# Shaping a minibinder for a Pseudofrankia carrier domain

Binding this site on a carrier domain-containing protein from Pseudofrankia means covering exposed leucine, valine and phenylalanine side chains while accommodating the charged groups and loop backbone around them. The starting design, an 81-residue minibinder, presents its helices 2 and 3 to this surface.

Target sequence: MRYADELCELLTTEGFVDVDVDLTADEPLLSTGVLDSLELVRLVGALTDRYGVAIAGNDLNFGNFETCSRISLLLERLMARVAADRVAAD

Starting binder sequence: MSEEEKKIIEELLEEALRFLEESGIDPEKYRKRLEDFLEDVEEVIEEVEDEEDEEAIRALLSMAVAARLARIINEFKKENS

The two are predicted to dock like this:
């Protein structure tokens, strides 16, 4: 869960969740309404900008965004793919 | 909003309503709210995405409505427990 703590901080500081919420990495976000479903689309955009990854297709599913830990695992997978593509292009 | 986007929203709306009905929730109580939600999501997509790829739009809409349904079901269970 390399990015989980950083993601909890990001959600709080960028206003995706209430400033009074003390997020832990495994706290459910979407099913509880801690993260608004409309804000989920904005979060996807913020993550692609911050981590330099594309989140598309089958990766755009509710389960991948239900906790900070799950988002971290998704990002780790996507960043590994970006690194592999850069090596191939060289 | 294009005719293709209206069609996507209608398809996702009907799927969401069917899911609510199968979960024991009266879908007609949520029809207008879910339709409005999907239109709001589409506007957010256009604001943050500069693309016209219908598959990308459908994937984002589908994810957002699935997340909203999960919250609705959770709230329904809480109120009826």
């Amino acid at each position: 869960m390399r990015y989980a703590d950083e993601l909890c901080e990001l959600l709080t500081t960028e206003g995706f969740v209430d400033v009074d919420v003390d997020l832990t990495a495994d706290e459910p976000l979407l099913s509880t309404g801690v993260l608004d479903s409309l804000e989920l689309v904005r979060l996807v955009g913020a993550l692609t900008d911050r981590y330099g990854v594309a989140i598309a297709g089958n990766d755009l599913n509710f389960g991948n965004f239900e906790t900070c830990s799950r988002i971290s695992l998704l990002l780790e997978r996507l960043m590994a793919r970006v690194a592999a593509d850069r090596v191939a292009a060289d | 909003m294009s005719e293709e986007e209206k069609k996507i929203i209608e398809e996702l709306l009907e799927e969401a309503l069917r899911f609510l009905e199968e979960s024991g929730i009266d879908p007609e109580k949520y029809r207008k709210r879910l339709e409005d939600f999907l239109e709001d999501v589409e506007e957010v997509i256009e604001e943050v995405e500069d693309e016209e790829d219908e598959e990308a739009i459908r994937a984002l809409l589908s994810m957002a409505v699935a997340a909203r349904l999960a919250r609705i079901i959770n709230e329904f269970k809480k109120e009826n427990s």

All structures and binding effects described here are computed, not measured. Each design is made from, and compared with, the current lead, which is initially the starting sequence. Mutations always refer to the binder.

## Contacts along helices 2 and 3

A59S adds a hydroxyl to binder Ala59, which rests against target Leu60. Predicted affinity is essentially unchanged, and the lead stays. Serine keeps the contact, suggesting that either small side chain serves.

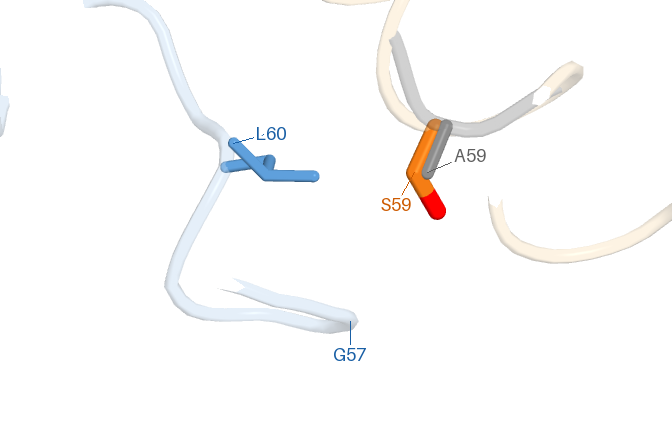
A59S near target Gly57 and Leu60, with the old side chain in gray, the new one in orange and target residues in blue. Only one of the repeated predictions is pictured each time, with dashes for its possible hydrogen bonds; the text goes by what most predictions agree on, which may be fewer bonds.

R71N replaces an arginine that lies against target Gly33 and forms a salt bridge with target Asp36. Predicted affinity falls. Asparagine hydrogen-bonds to the backbone of target Ser31 but gives up both earlier contacts, probably because it lacks the reach.

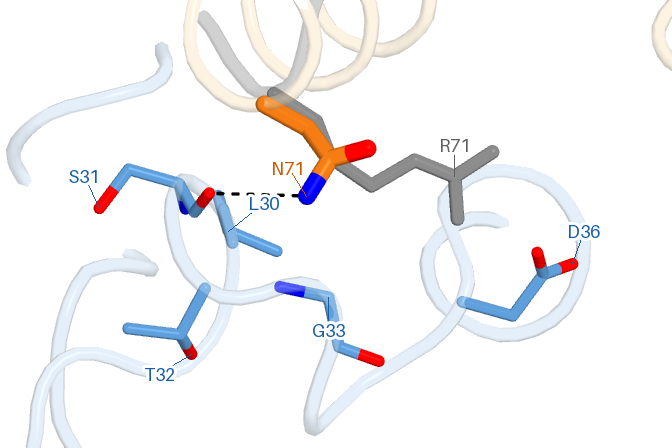
R71N beside target Leu30, Ser31, Thr32, Gly33 and Asp36.

Binder Glu47 pairs with target Arg42, and E47H exchanges it for histidine. This design comes out behind in the prediction. His47 finds no stable partner, so the likely cost is a salt bridge lost without compensation.

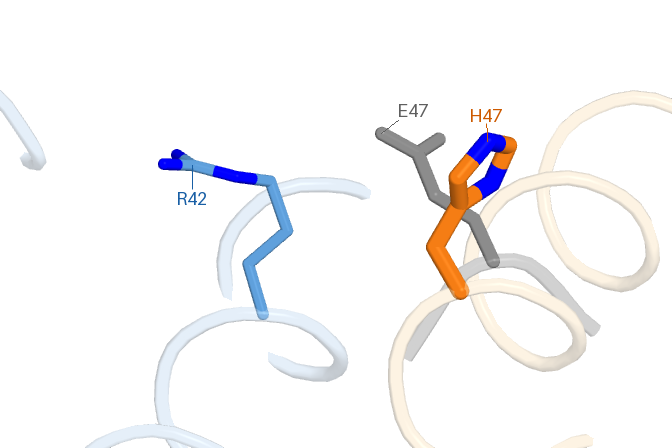
E47H and target Arg42.

L60H substitutes the binder leucine that meets the target's own Leu60. The mutation is expected to reduce affinity sharply. No reliable bound arrangement emerges, plausibly because a polar ring suits this hydrophobic surface poorly.

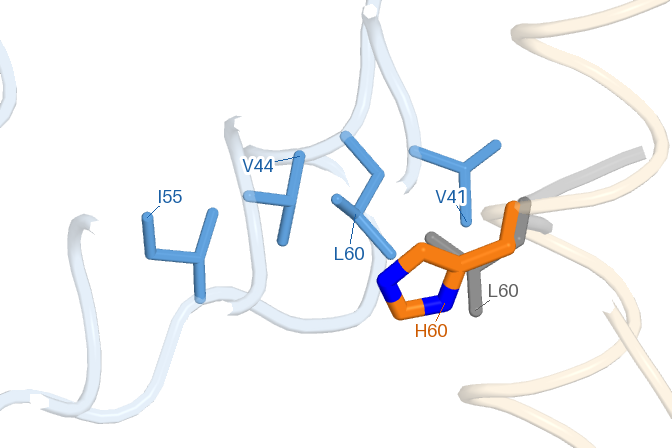
L60H, overlaid on the earlier design's pose, with target Val41, Val44, Ile55 and Leu60.

A56Q lengthens binder Ala56, which has no persistent contact with the target. Predicted affinity rises, and this design becomes the current lead. Gln56 hydrogen-bonds to the backbone of target Ile55 and lies against target Ala56. Its length and amide apparently let it engage a loop that alanine cannot reach.

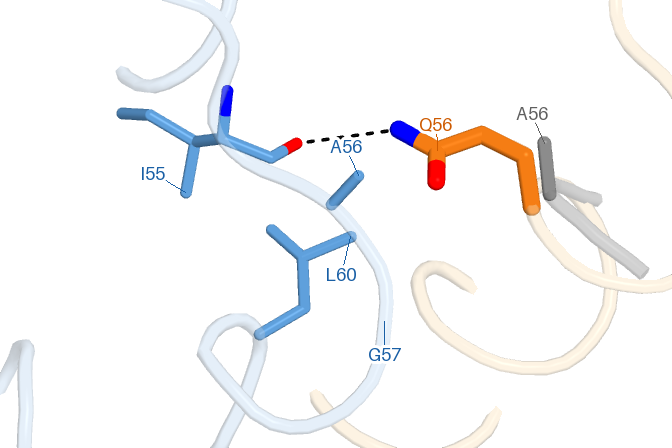
A56Q beside target Ile55, Ala56, Gly57 and Leu60.

## The middle of helix 3

M63S/A66W/A67L/R71Q alters much of this helix at once. In the lead, Met63 contacts target Leu40, Leu60, Asn61 and Phe65, Ala66 grazes target Phe62, Ala67 meets target Leu30, and Arg71 lies against target Gly33. The design comes out far behind in the prediction, with no dependable binding geometry. Lost packing at position 63 or crowding at 66 and 67 could be responsible, but the effects cannot be separated.

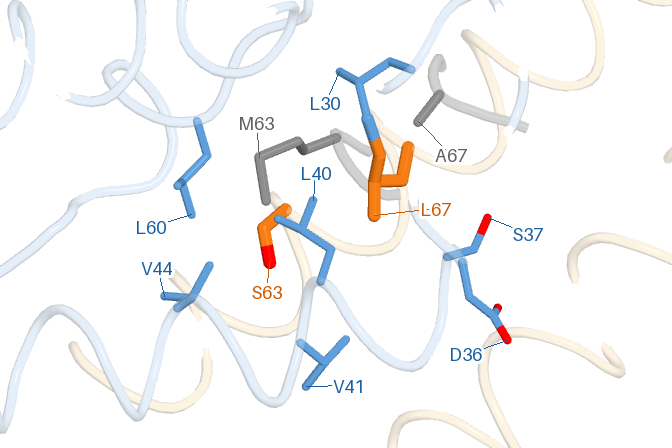
M63S and A67L with target Leu30, Asp36, Ser37, Leu40, Val41, Val44 and Leu60.

A64G removes a methyl group that only brushes target Ser37. Predicted affinity falls steeply. Glycine keeps that marginal contact, and small shifts elsewhere, including binder Ile45 leaving target Val41, hardly explain the size of the effect. Glycine may destabilize the helix here.

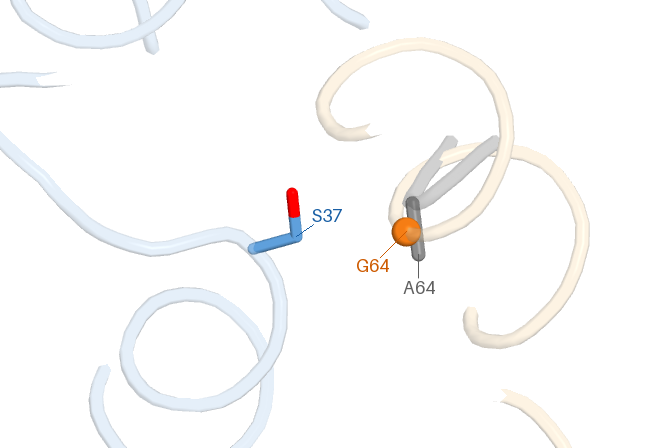
A64G next to target Ser37.

## The faces opposite target Leu38 and Leu60

V44A trims binder Val44, which sits against target Leu38, Val41 and Arg42. This is expected to reduce affinity. Alanine retains only target Val41, and the salt bridge from binder Glu47 to target Arg42 also disappears. A methyl group seems too small to cover this patch.

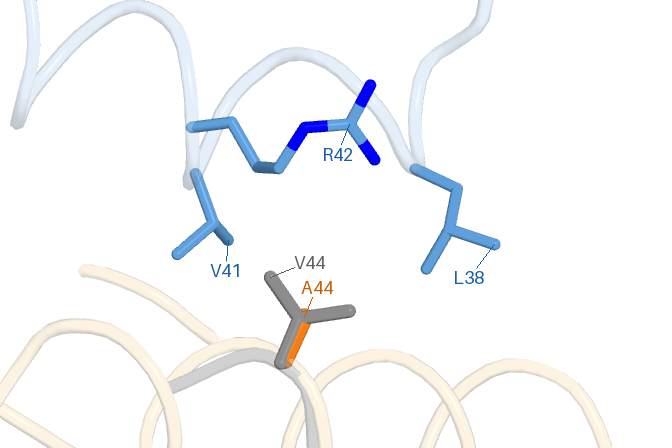
V44A with target Leu38, Val41 and Arg42.

M63L puts a branched side chain where methionine contacts target Leu40, Leu60, Asn61 and Phe65. The prediction is about level with the current lead, which is retained. Leucine reaches the same residues, consistent with its similar size.

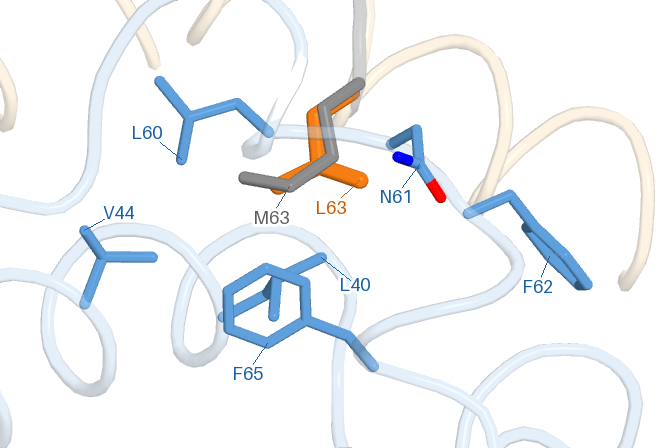
M63L among target Leu40, Val44, Leu60, Asn61, Phe62 and Phe65.

Binder Asp40 makes only glancing contact with target Leu38, and D40G removes its side chain. Predicted affinity holds steady, so the lead stands. The slight contact persists while others are gained and lost nearby, suggesting that the carboxylate contributes little.

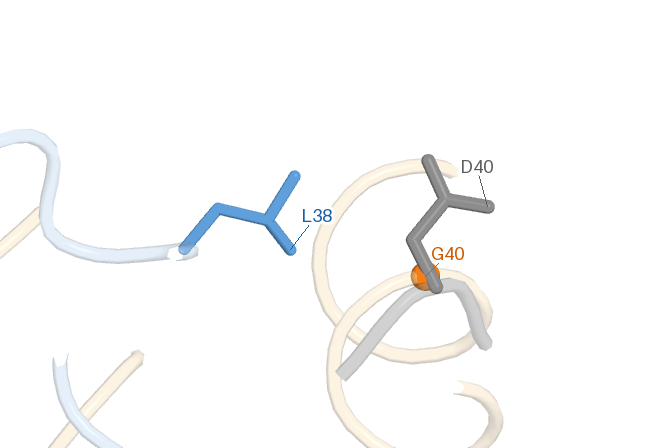
D40G beside target Leu38.

## The perimeter of the site

F37Y/Q56I/L60W/N74T spans the interface. Binder Phe37 contacts target Ser37 and Leu38, and binder Leu60 meets target Leu60. Gln56 touches target Ala56 and hydrogen-bonds to the backbone of target Ile55, while Asn74 bonds to that of target Ser31. Predicted affinity falls heavily, and the complex cannot be modelled with confidence. Isoleucine cannot supply the glutamine's hydrogen bond and tryptophan may be too bulky, although no single mutation can be blamed.

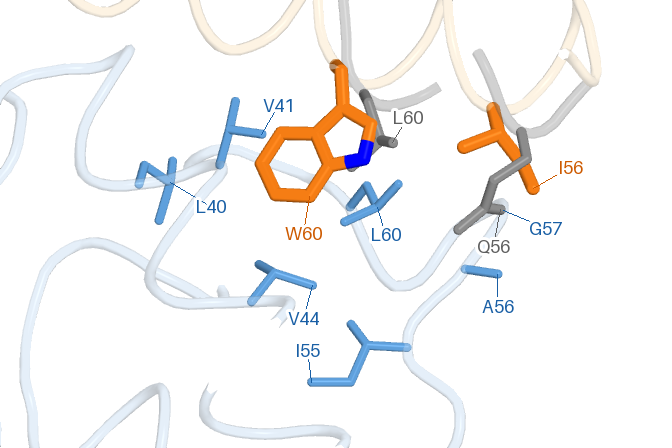
L60W and Q56I with target Leu40, Val41, Val44, Ile55, Ala56, Gly57 and Leu60.

V44K places a long, charged side chain where valine touches target Leu38, Val41 and Arg42. It is expected to enhance affinity and becomes the current lead. Lysine keeps target Leu38 and Val41 and adds a salt bridge to target Glu39. Its hydrocarbon stem probably supplies the coverage that alanine lacks, while its amine reaches a complementary charge. The gain comes despite losing the bridge from binder Glu47 to target Arg42 and the hydrogen bond from binder Arg68 to the backbone of target Ser37.

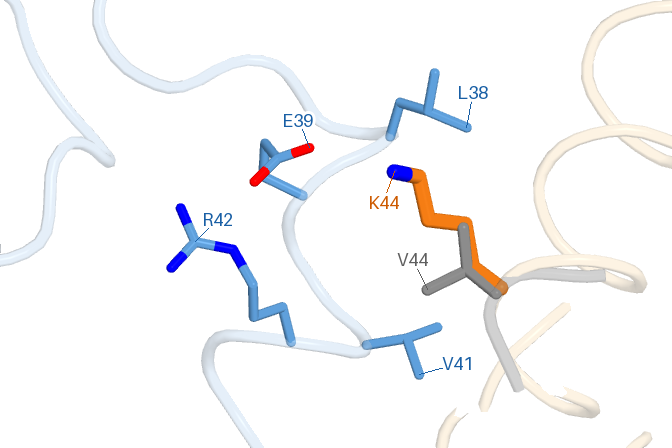
V44K with target Leu38, Glu39, Val41 and Arg42.

I25V/E49F/M63L/R71Y combines loop and helix mutations. Binder loop residues Ile25 and Glu49 have no lasting target contacts. Met63 meets target Leu40, Leu60, Asn61 and Phe65, and Arg71 now lies along target Ser31, Thr32 and Gly33. The design comes out ahead in the prediction, and the whole set is carried forward as the lead. Phe49 covers target Val41, Val44 and Gly45, Tyr71 rests on target Thr32 and Gly33, Leu63 preserves the methionine's contacts, and Val25 stays off the interface. The added hydrophobic coverage by Phe49 is a plausible contributor, but it is not tested alone.

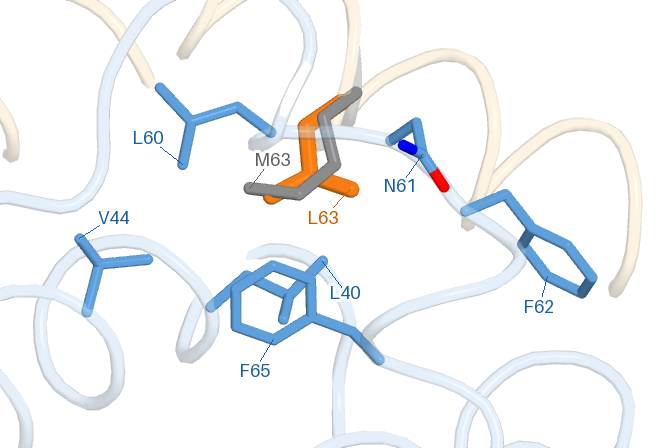
M63L, one mutation in this set, with target Leu40, Val44, Leu60, Asn61, Phe62 and Phe65.

## Helix 3 opposite target Leu30 and Phe62

A67T enlarges the alanine that contacts target Leu30. Predicted affinity falls markedly. Threonine keeps that contact, but binder Phe37, Lys44 and Phe49 lose target Leu38, Glu39 and Val41, respectively. A branched side chain in a tight space may shift the whole binder.

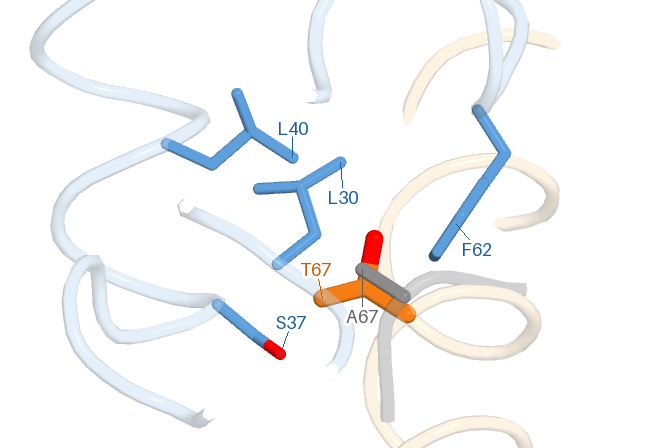
A67T with target Leu30, Ser37, Leu40 and Phe62.

A67M offers a longer, flexible replacement for the same alanine against target Leu30. It comes out behind in the prediction, though by less than threonine. Methionine additionally reaches target Asp36, Ser37 and Phe62, and some contacts form elsewhere, yet the same distant interactions disappear. Extra bulk here apparently disturbs more than it adds.

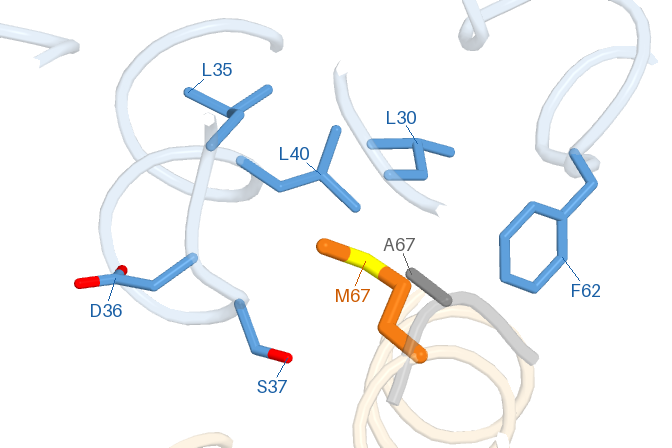
A67M with target Leu30, Leu35, Asp36, Ser37, Leu40 and Phe62.

L63Q introduces an amide where leucine contacts target Leu40, Leu60, Asn61 and Phe65. Predicted affinity scarcely moves, and the lead keeps leucine. Glutamine gives up target Leu40 and Phe65 but hydrogen-bonds to the backbone of target Phe62, which may offset the lost packing.

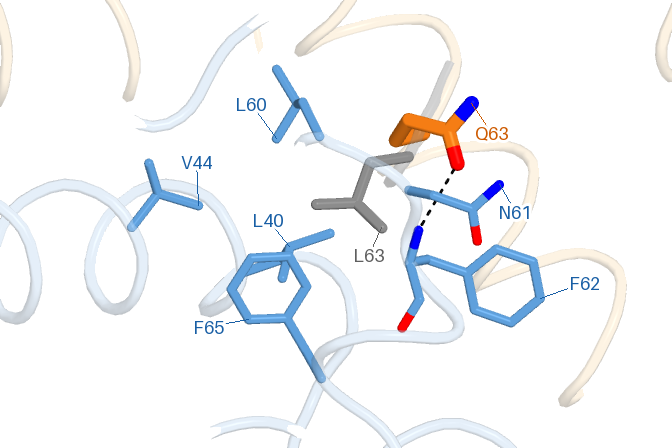
L63Q with target Leu40, Val44, Leu60, Asn61, Phe62 and Phe65.

## What the target asks of a binder

The best design overall carries I25V/V44K/E49F/A56Q/M63L/R71Y. It has a confidently modelled interface and comes out far ahead of the start in predicted affinity.

Final binder sequence: MSEEEKKIIEELLEEALRFLEESGVDPEKYRKRLEDFLEDVEEKIEEVFDEEDEEQIRALLSLAVAARLAYIINEFKKENS

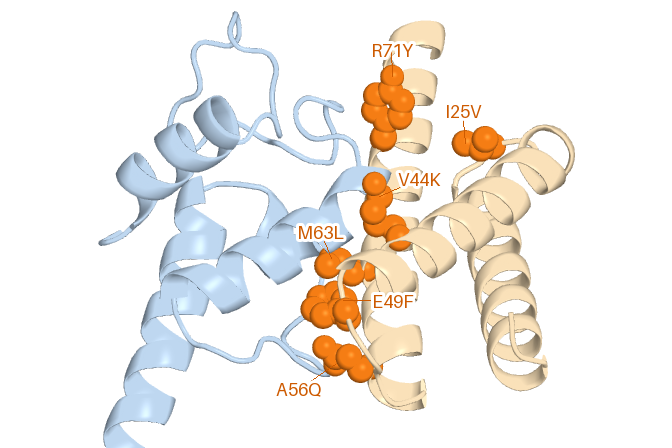
The final complex, with the target in pale blue, the binder in pale orange and side chains that differ from the start as orange spheres.

The predictions favor a hydrophobic center: binder Leu60 against target Val44 and Leu60, and a medium-length side chain at binder position 63, where methionine, leucine and glutamine perform similarly. Binder Phe37, Val41, Ile45 and Val48 cover the target helix around Leu38 and Val41. Binder Phe49 and Tyr71 extend the covered surface, although their individual contributions are unresolved.

At the edges, the predictions favor long polar side chains that reach a partner, notably binder Lys44 to target Glu39 and binder Gln56 to the backbone of target Ile55. Binder Arg68 also pairs with target Asp36, and binder Asn74 bonds to the backbone of target Ser31. Binder positions 40 and 59 tolerate the small replacements tried.

Alanine is preferred at binder positions 64 and 67. The changes to avoid, on these predictions, are glycine at 64, added bulk at 67, histidine at 47 or 60, and shortening to alanine at 44 or to asparagine at 71.